Q: What is the starting design, and how does it sit on its target?

A: It is a 75-residue, three-helix minibinder against thiol reductase thioredoxin from Oceanospirillaceae. All structures and binding effects here are computed estimates that only experiments could confirm.

Target: MDNTDIRLSSNGHSYPQPLAVAWFSARWCAPCKQLAPIIDRIKSAYQDRLHIEKIDVDDQPELAAEFGVRAVPTLVLISRKKVLSFTVGATPYSELSQWIDRYLDESGN

Starting binder: SPNQSLYYLLEILIKGIRRMAERGRIKDVKRVKRKVREYRRFVRENREYFSEEEYRRLMRELDELERILDRLERQ

Modelled complex:
């Protein structure tokens, strides 16, 4: 009954937006391939609470530069047009989960 | 709070492409057009997350960007 996903921004009248993450990646990047199954587990665990958008740095190099991204993989948390936090490298599942939870706890009363 | 988190991510992505287009820095216009069409589809499929104002703004910006990219492809 008190599951945060069911509260719809605590009013029950609209769907809250997921927490958005930009995932800067490249096809030539071996650590990016190592991170992919961990991202799949994260997506499965968080479902509608999280959206991860994969950004190929070769397709959008200026966007990567705007975020100060100098290495891949890099995950960037976005809210209200600002970077809240980021991680670099192939991060283990538990570390990513804790990172995401830190910011989800701020959304859901 | 993640309020409007998805909206702002999309705004950043769309505006980034637009700036590259306006500065003549898009190397593969067809590939970029494909990405922009993917963003449009994503916004439509996820309509329920956006207010009417957010949805209208995203769609207007995507329409404008597609027109710019169409012009660049013809040059």
């Amino acid at each position: 009954m008190d599951n945060t996903d069911i509260r719809l921004s605590s009013n029950g009248h609209s769907y809250p937006q997921p927490l958005a993450v930009a995932w800067f990646s490249a096809r030539w990047c071996a650590p990016c391939k190592q991170l992919a199954p961990i991202i799949d587990r994260i997506k499965s665990a968080y479902q509608d609470r999280l959206h991860i958008e994969k950004i190929d740095v070769d397709d959008q190099p200026e966007l990567a530069a705007e975020f100060g991204v100098r290495a891949v993989p890099t995950l960037v948390l976005i809210s209200r047009k600002k970077v809240l936090s980021f991680t670099v490298g192939a991060t283990p599942y538990s570390e990513l989960s804790q990172w995401i939870d830190r910011y989800l706890d701020e959304s859901g009363n | 709070s993640p309020n409007q988190s998805l909206y702002y991510l999309l705004e950043i992505l769309i505006k980034g492409i637009r700036r590259m287009a306006e500065r003549g820095r898009i190397k593969d216009v067809k590939r970029v057009k494909r990405k922009v069409r993917e963003y449009r589809r994503f916004v439509r499929e996820n309509r329920e997350y956006f207010s009417e104002e957010e949805y209208r703004r995203l769609m207007r910006e995507l329409d404008e960007l597609e027109r710019i990219l169409d012009r660049l492809e013809r040059q």

The binder's first helix lies across the target's strand residues A20, I55 and I78 and reaches a target helix carrying E62, E66 and F67. The start of that binder helix, along with the binder's Y49 and E54, gathers around the target's loop from Y15 to P18.

Q: Would L13I, in the first helix, leave the binder holding the target any differently from the starting design?

A: Yes, it is predicted to bind much more strongly. Leucine packs against the target's I55; isoleucine keeps that contact and adds L63. Branching closer to the backbone may suit this hydrophobic patch better. Other contacts adjust too, with the binder's Y39 gaining a hydrogen bond to the target's E53. This candidate becomes the incumbent, the best design so far.

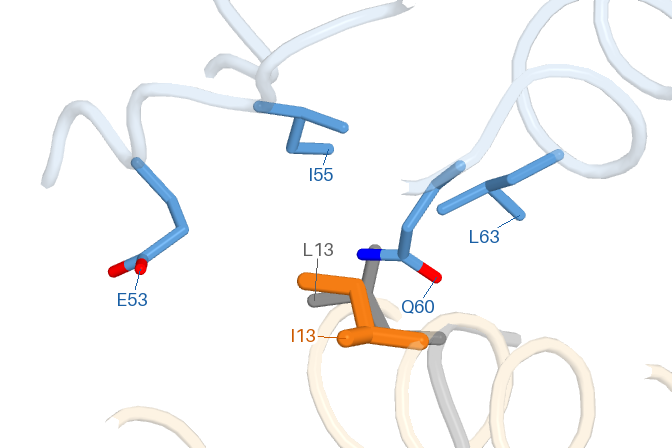
L13I near the target's E53, I55, Q60 and L63, with the old side chain gray, the new one orange and target residues blue. Throughout, dashed lines are the polar contacts of just the one model drawn; some don't hold up in repeat predictions, and the text doesn't count them.

Q: How would I12Y, next door, change engagement with the target?

A: It strengthens predicted engagement. Isoleucine packs only on the target's F67. Tyrosine also reaches I78 and K82 and hydrogen-bonds to the backbone of S79, R80 and K82. A long ring with a polar tip seems well suited to a hydrophobic surface bordered by exposed loop backbone. The swap is kept, making L13I/I12Y the incumbent.

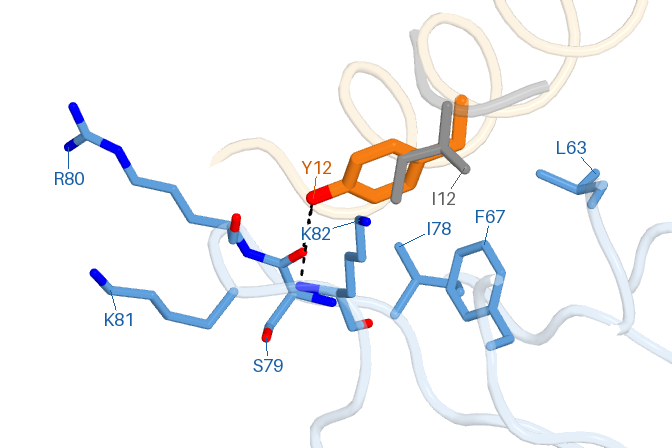
I12Y with the target's L63, F67 and I78 through K82.

Q: Summarise the binding consequence of G16A, further along that helix.

A: Greatly reduced binding is predicted. Glycine grazes the target's Q60, while alanine brushes L63 and E66. The pose shifts, and the binder's I13 loses its packing on the target's I55. Even a methyl group may be too much where the helices approach. The incumbent stays.

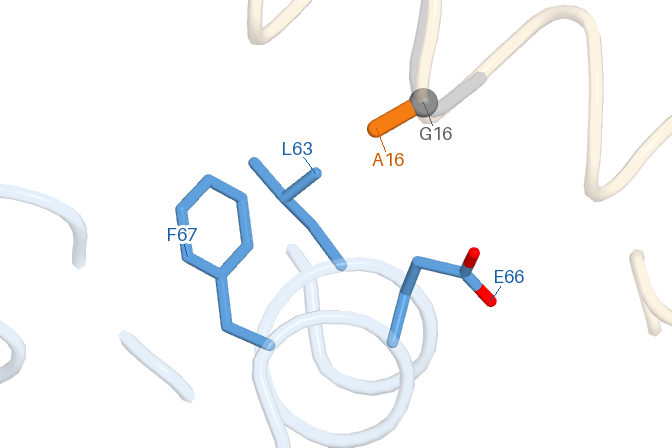
G16A by the target's L63, E66 and F67, with the old binder laid onto the new pose.

Q: Sort F42R, in the second helix, into a bin: stronger binder, weaker binder or no change.

A: A much weaker binder, by prediction. Phenylalanine packs on the target's H51. Arginine instead hydrogen-bonds to H51 and forms a salt bridge with E53, but the pose shifts and the binder's S5 loses its hold on the target's Q17, L19 and A20. The new polar contacts apparently cannot replace nonpolar packing, and the swap is dropped.

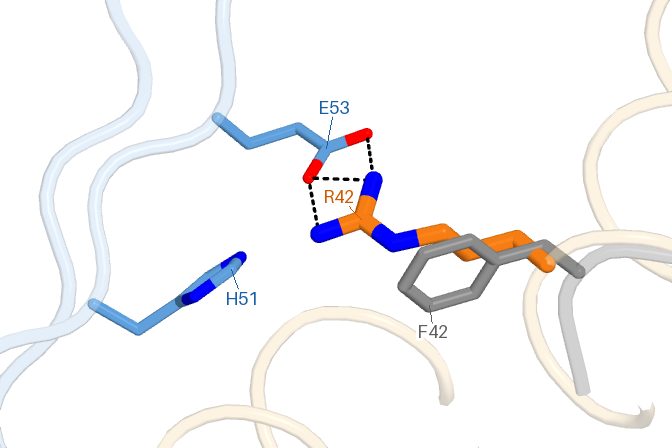
F42R by the target's H51 and E53, with the old binder laid onto the new pose.

Q: Would Q4E, just before the first helix, make the binder bind any differently from the incumbent?

A: Yes, far more weakly in the model. Glutamine scarcely meets the target's Q17, whereas glutamate forms a salt bridge with R80 in a shifted pose. That favorable-looking contact doesn't explain the loss. The incumbent holds.

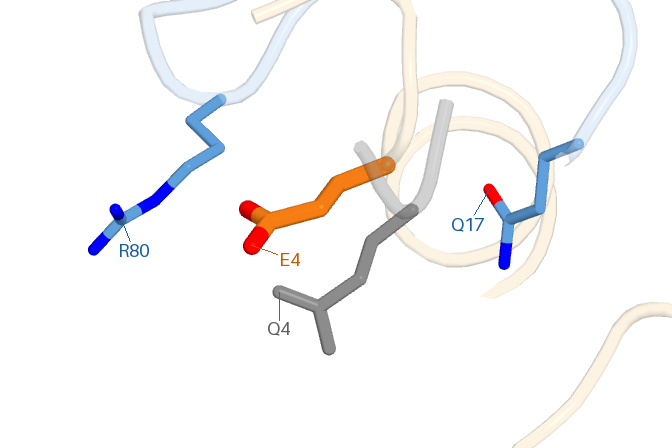
Q4E with the target's Q17 and R80.

Q: How would L9I, in the first helix, change engagement?

A: It sharply weakens predicted engagement. Leucine nestles against the target's A20, A22 and I78, but with isoleucine no reliable bound arrangement emerges. The two have the same atoms, so this strand surface probably needs leucine's shape, or the helix needs its stronger helical preference. Leucine stays.

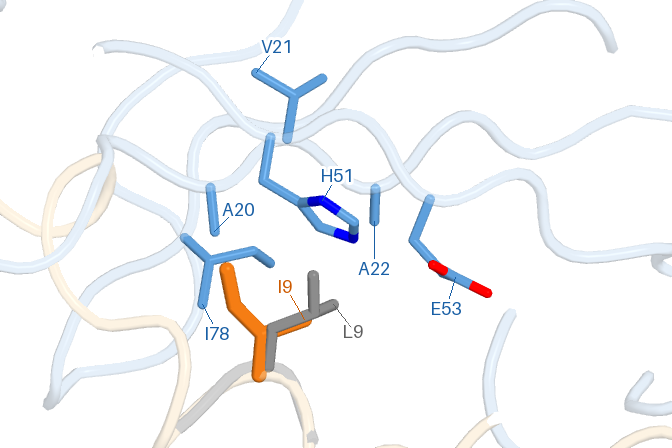
L9I laid onto the earlier pose, near the target's A20, V21, A22, H51, E53 and I78.

Q: What is the binding consequence of Y49E, in the second helix?

A: Modelled binding is greatly reduced. Tyrosine lies along the target's Y15, P16, Q17 and P18, and its backbone hydrogen-bonds to Q17. Glutamate loses all of this, only skimming H51 as the pose moves. A charged, flexible side chain is presumably a poor substitute for a ring against this proline-rich loop. Tyrosine stays.

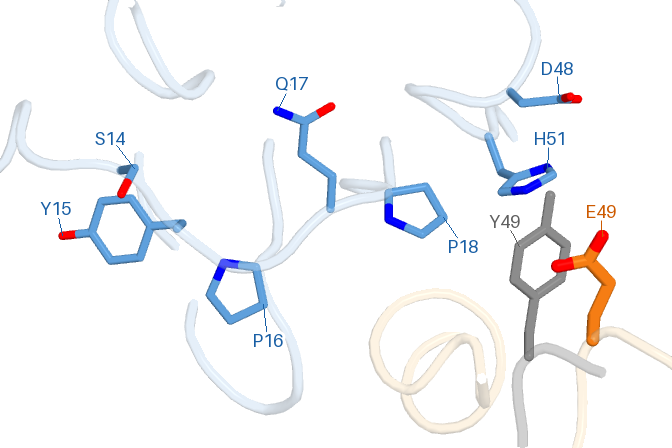
Y49E with the target's S14 through P18, D48 and H51.

Q: Which bin does G16H, in the first helix, fall into: stronger, weaker or no change?

A: Much weaker, as computed. Glycine sits lightly against the target's Q60, and with histidine the complex cannot be placed with confidence. Together with the alanine result, this suggests there is no room for a side chain. The swap is discarded.

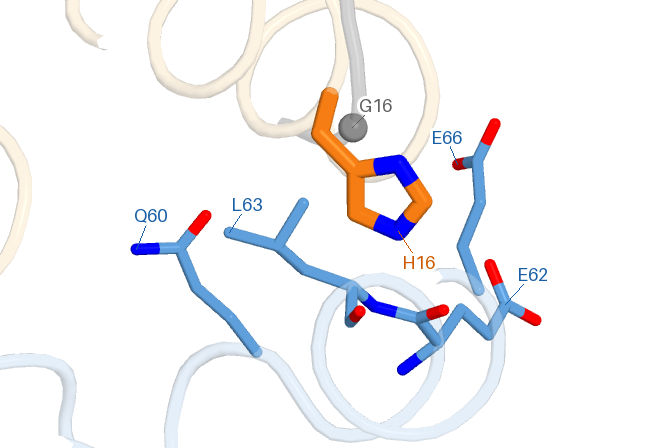
G16H with the target's Q60, E62, L63 and E66.

Q: Would its neighbor I17N bind any differently from the incumbent?

A: Yes, the prediction is far weaker binding. Isoleucine packs on the target's Q60, while the asparagine candidate has no dependable pose. Although Q60 is polar, its carbon chain may need a nonpolar partner, and asparagine is also a poorer helix former. Isoleucine remains.

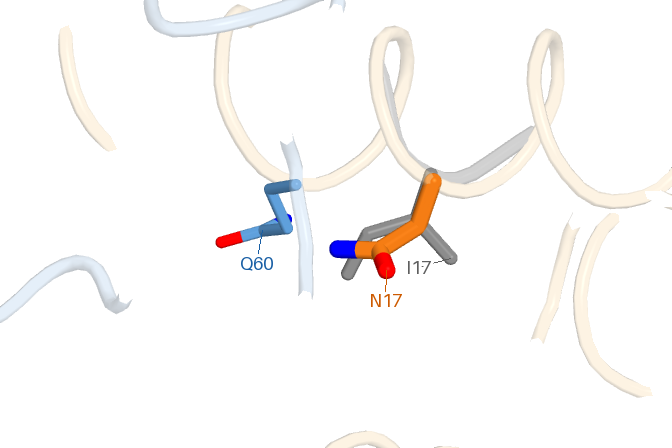
I17N beside the target's Q60.

Q: How would L9P change the first helix's engagement with the target?

A: It is expected to weaken engagement severely. Leucine's packing on the target's A20, A22 and I78 gives way to an uncertain pose. Proline lacks both leucine's reach and the backbone NH a helix relies on, so it probably disturbs fit and fold together. The incumbent stands.

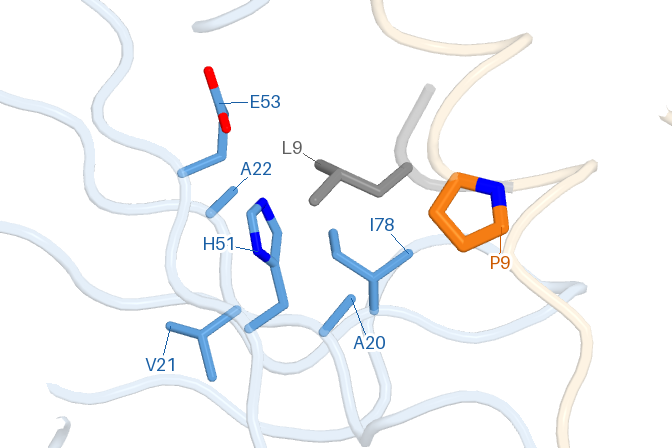
L9P laid onto the earlier pose, near the target's A20, V21, A22, H51, E53 and I78.

Q: Summarise what F42L, in the second helix, means for binding.

A: Predicted binding is essentially unaltered. Leucine packs on the target's H51 as phenylalanine does. The binder's F50 picks up the target's Q17, while its K35 loses a salt bridge with E53. Set beside arginine, this suggests that nonpolar packing matters here and the ring is optional. With no clear gain, the swap is not kept.

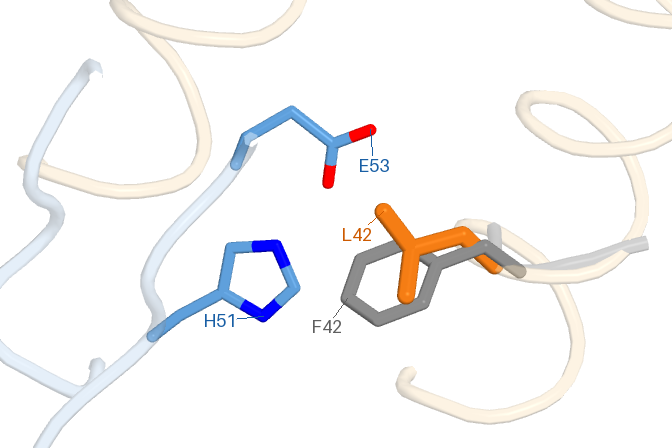
F42L with the target's H51 and E53.

Q: Sort E48Q, also in the second helix: stronger, weaker or no change?

A: No real change is predicted. Both residues pack on the target's Y15, though the backbone-to-backbone hydrogen bond with Y15 disappears. Neither that bond nor the negative charge seems essential. The incumbent remains.

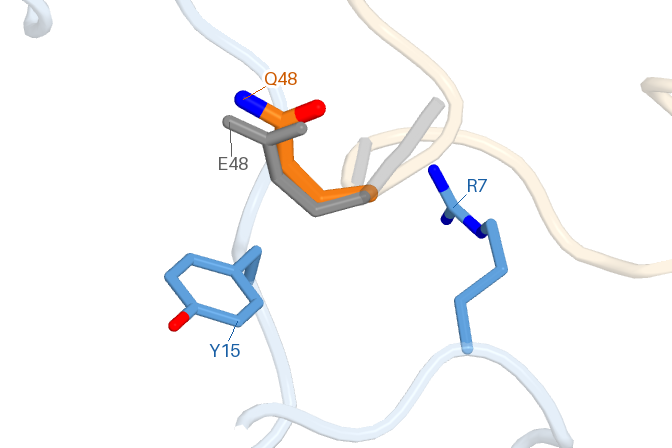
E48Q with the target's R7 and Y15.

Q: Would R25K, in the loop after the first helix, bind any differently?

A: No, essentially no differently in the model. Lysine preserves arginine's salt bridge with the target's E62, so either positive side chain appears to serve. The binder's L9 loses contact with the target's A22, at no evident cost. Arginine is retained.

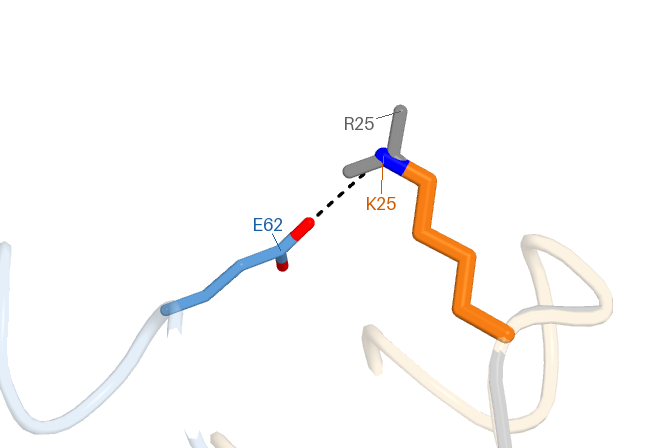
R25K beside the target's E62.

Q: How would R57E, in the third helix, change engagement?

A: It leaves computed engagement about the same. Neither residue makes lasting contact with the target, which probably explains why reversing the charge matters so little. The swap is not carried forward.

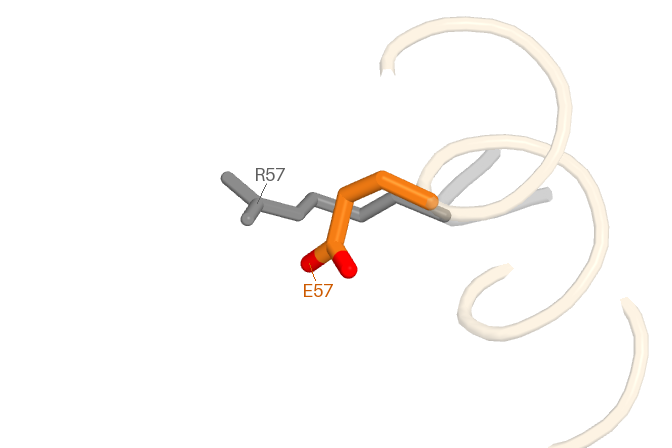
R57E, with no target residue close enough to be drawn.

Q: What is the binding consequence of Y7G, early in the first helix?

A: Heavily reduced binding is predicted. Tyrosine's contact is a hydrogen bond from its backbone to the target's Q17, and the glycine candidate finds no convincing pose. Glycine could make the same bond, so the contacts don't explain the loss. Its flexibility may loosen the helix, or the ring may support the binder's own fold. Tyrosine stays.

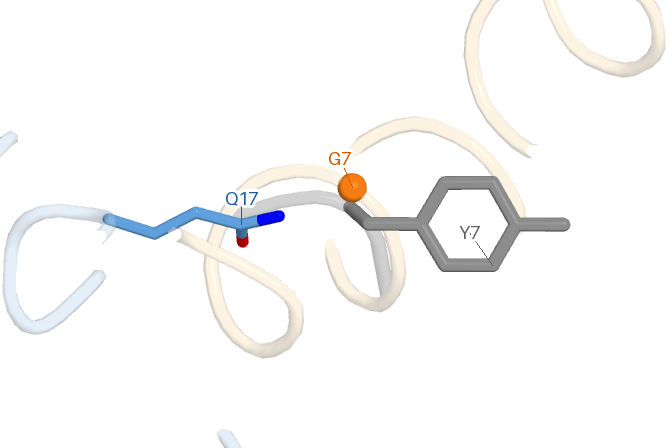
Y7G laid onto the earlier pose, beside the target's Q17.

Q: Where does the adjacent L6R belong: stronger, weaker or no change?

A: It is a much weaker binder in the prediction. Leucine packs among the target's Q17, P18 and H51, with its backbone hydrogen-bonded to Q17. Arginine retains only H51, and the binder adopts a different pose. A long, charged side chain probably cannot settle into that nook. The swap is dropped.

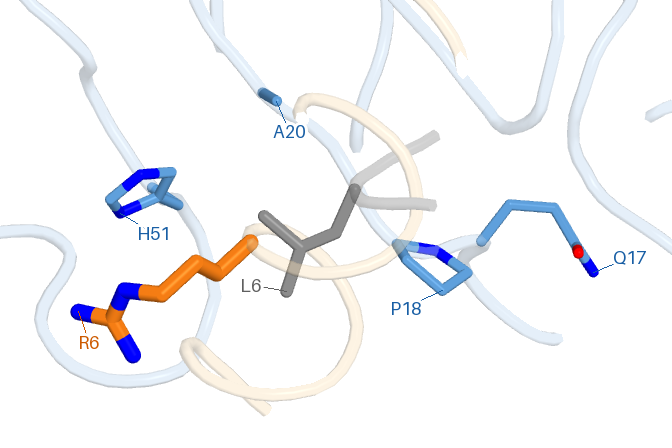
L6R with the target's Q17, P18, A20 and H51.

Q: Would P2H, in the binder's N-terminal tail, alter binding?

A: No, predicted binding is much the same. Proline rests on the target's L19 and S107; histidine keeps L19 and trades S107 for L84. This edge of the interface seems to accept either ring. The incumbent is kept.

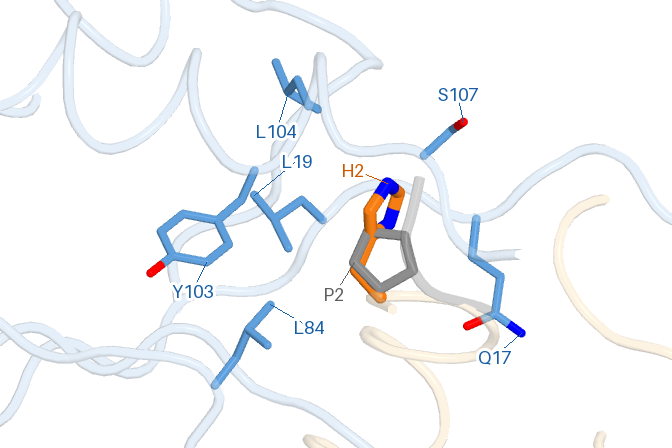
P2H with the target's Q17, L19, L84, Y103, L104 and S107.

Q: How would E48D, in the second helix, change engagement?

A: It leaves modelled engagement essentially unchanged. Like glutamine, the shorter aspartate still packs on the target's Y15 without the backbone hydrogen bond. Modest changes of length or charge both appear tolerable here. Glutamate remains.

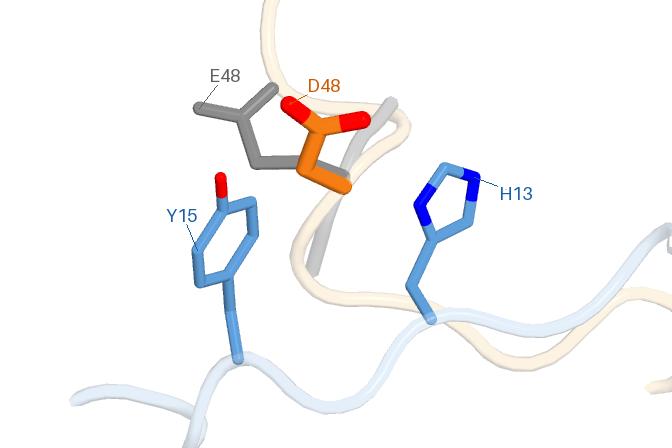
E48D with the target's H13 and Y15.

Q: Summarise the binding consequence of E54W, in the third helix.

A: Binding is predicted to fall steeply. Glutamate hydrogen-bonds to the target's Q17, while tryptophan makes no stable target contact. The binder's S5 also loses its contacts with the target's Q17, L19 and A20. Glutamate may hold Q17 in place for the first helix, a job a bulky ring cannot do. The swap is discarded.

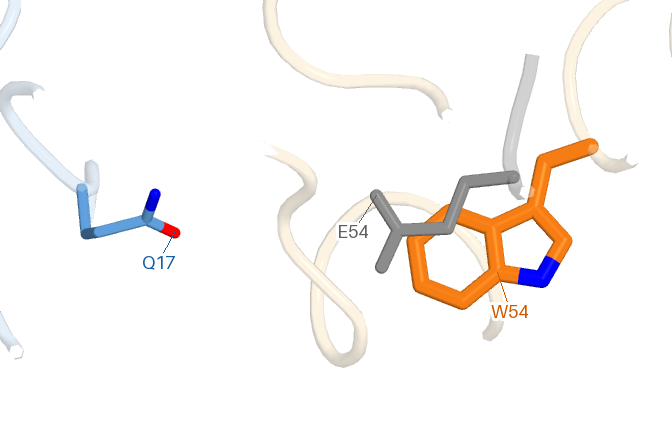
E54W beside the target's Q17.

Q: Which design is best overall?

A: L13I/I12Y, which is predicted to bind far more strongly than the start, with a confidently modelled interface.

Final binder: SPNQSLYYLLEYIIKGIRRMAERGRIKDVKRVKRKVREYRRFVRENREYFSEEEYRRLMRELDELERILDRLERQ

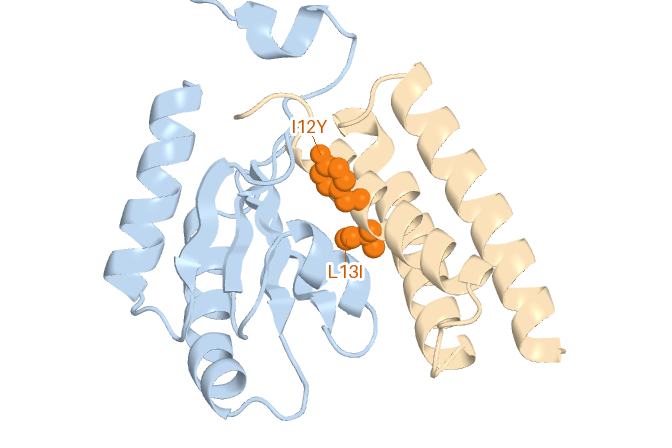
The final complex, with the target pale blue, the binder pale orange and the side chains that differ from the start as orange spheres.

Q: What does this target want from a binder?

A: The predictions favor a closely fitted first helix. That means leucine at binder position 9 against the target's A20, A22 and I78, isoleucine at 13 against I55, and tyrosine at 12 to span from F67 to the backbone of the S79 to K82 loop. Binder position 16 does best as glycine, and 17 as a nonpolar side chain against the target's Q60.

They also favor enclosing the target's Q17 loop, with the binder's L6 and Y49 packing on it, the backbone of residues 5 to 7 bonding to Q17, and E54 adding a hydrogen bond. Binder position 42 suits phenylalanine or leucine against the target's H51. Positions 2, 25, 48 and 57 tolerate the swaps tried, though both residues at 25 keep a positive charge by the target's E62.

The predictions argue against adding bulk at binder positions 16 or 54, putting glycine at 7 or isoleucine or proline at 9, and replacing the packing residues at 6, 42 or 49 with charged ones. As Q4E and F42R show, a new salt bridge can come with a shifted pose and much weaker predicted binding.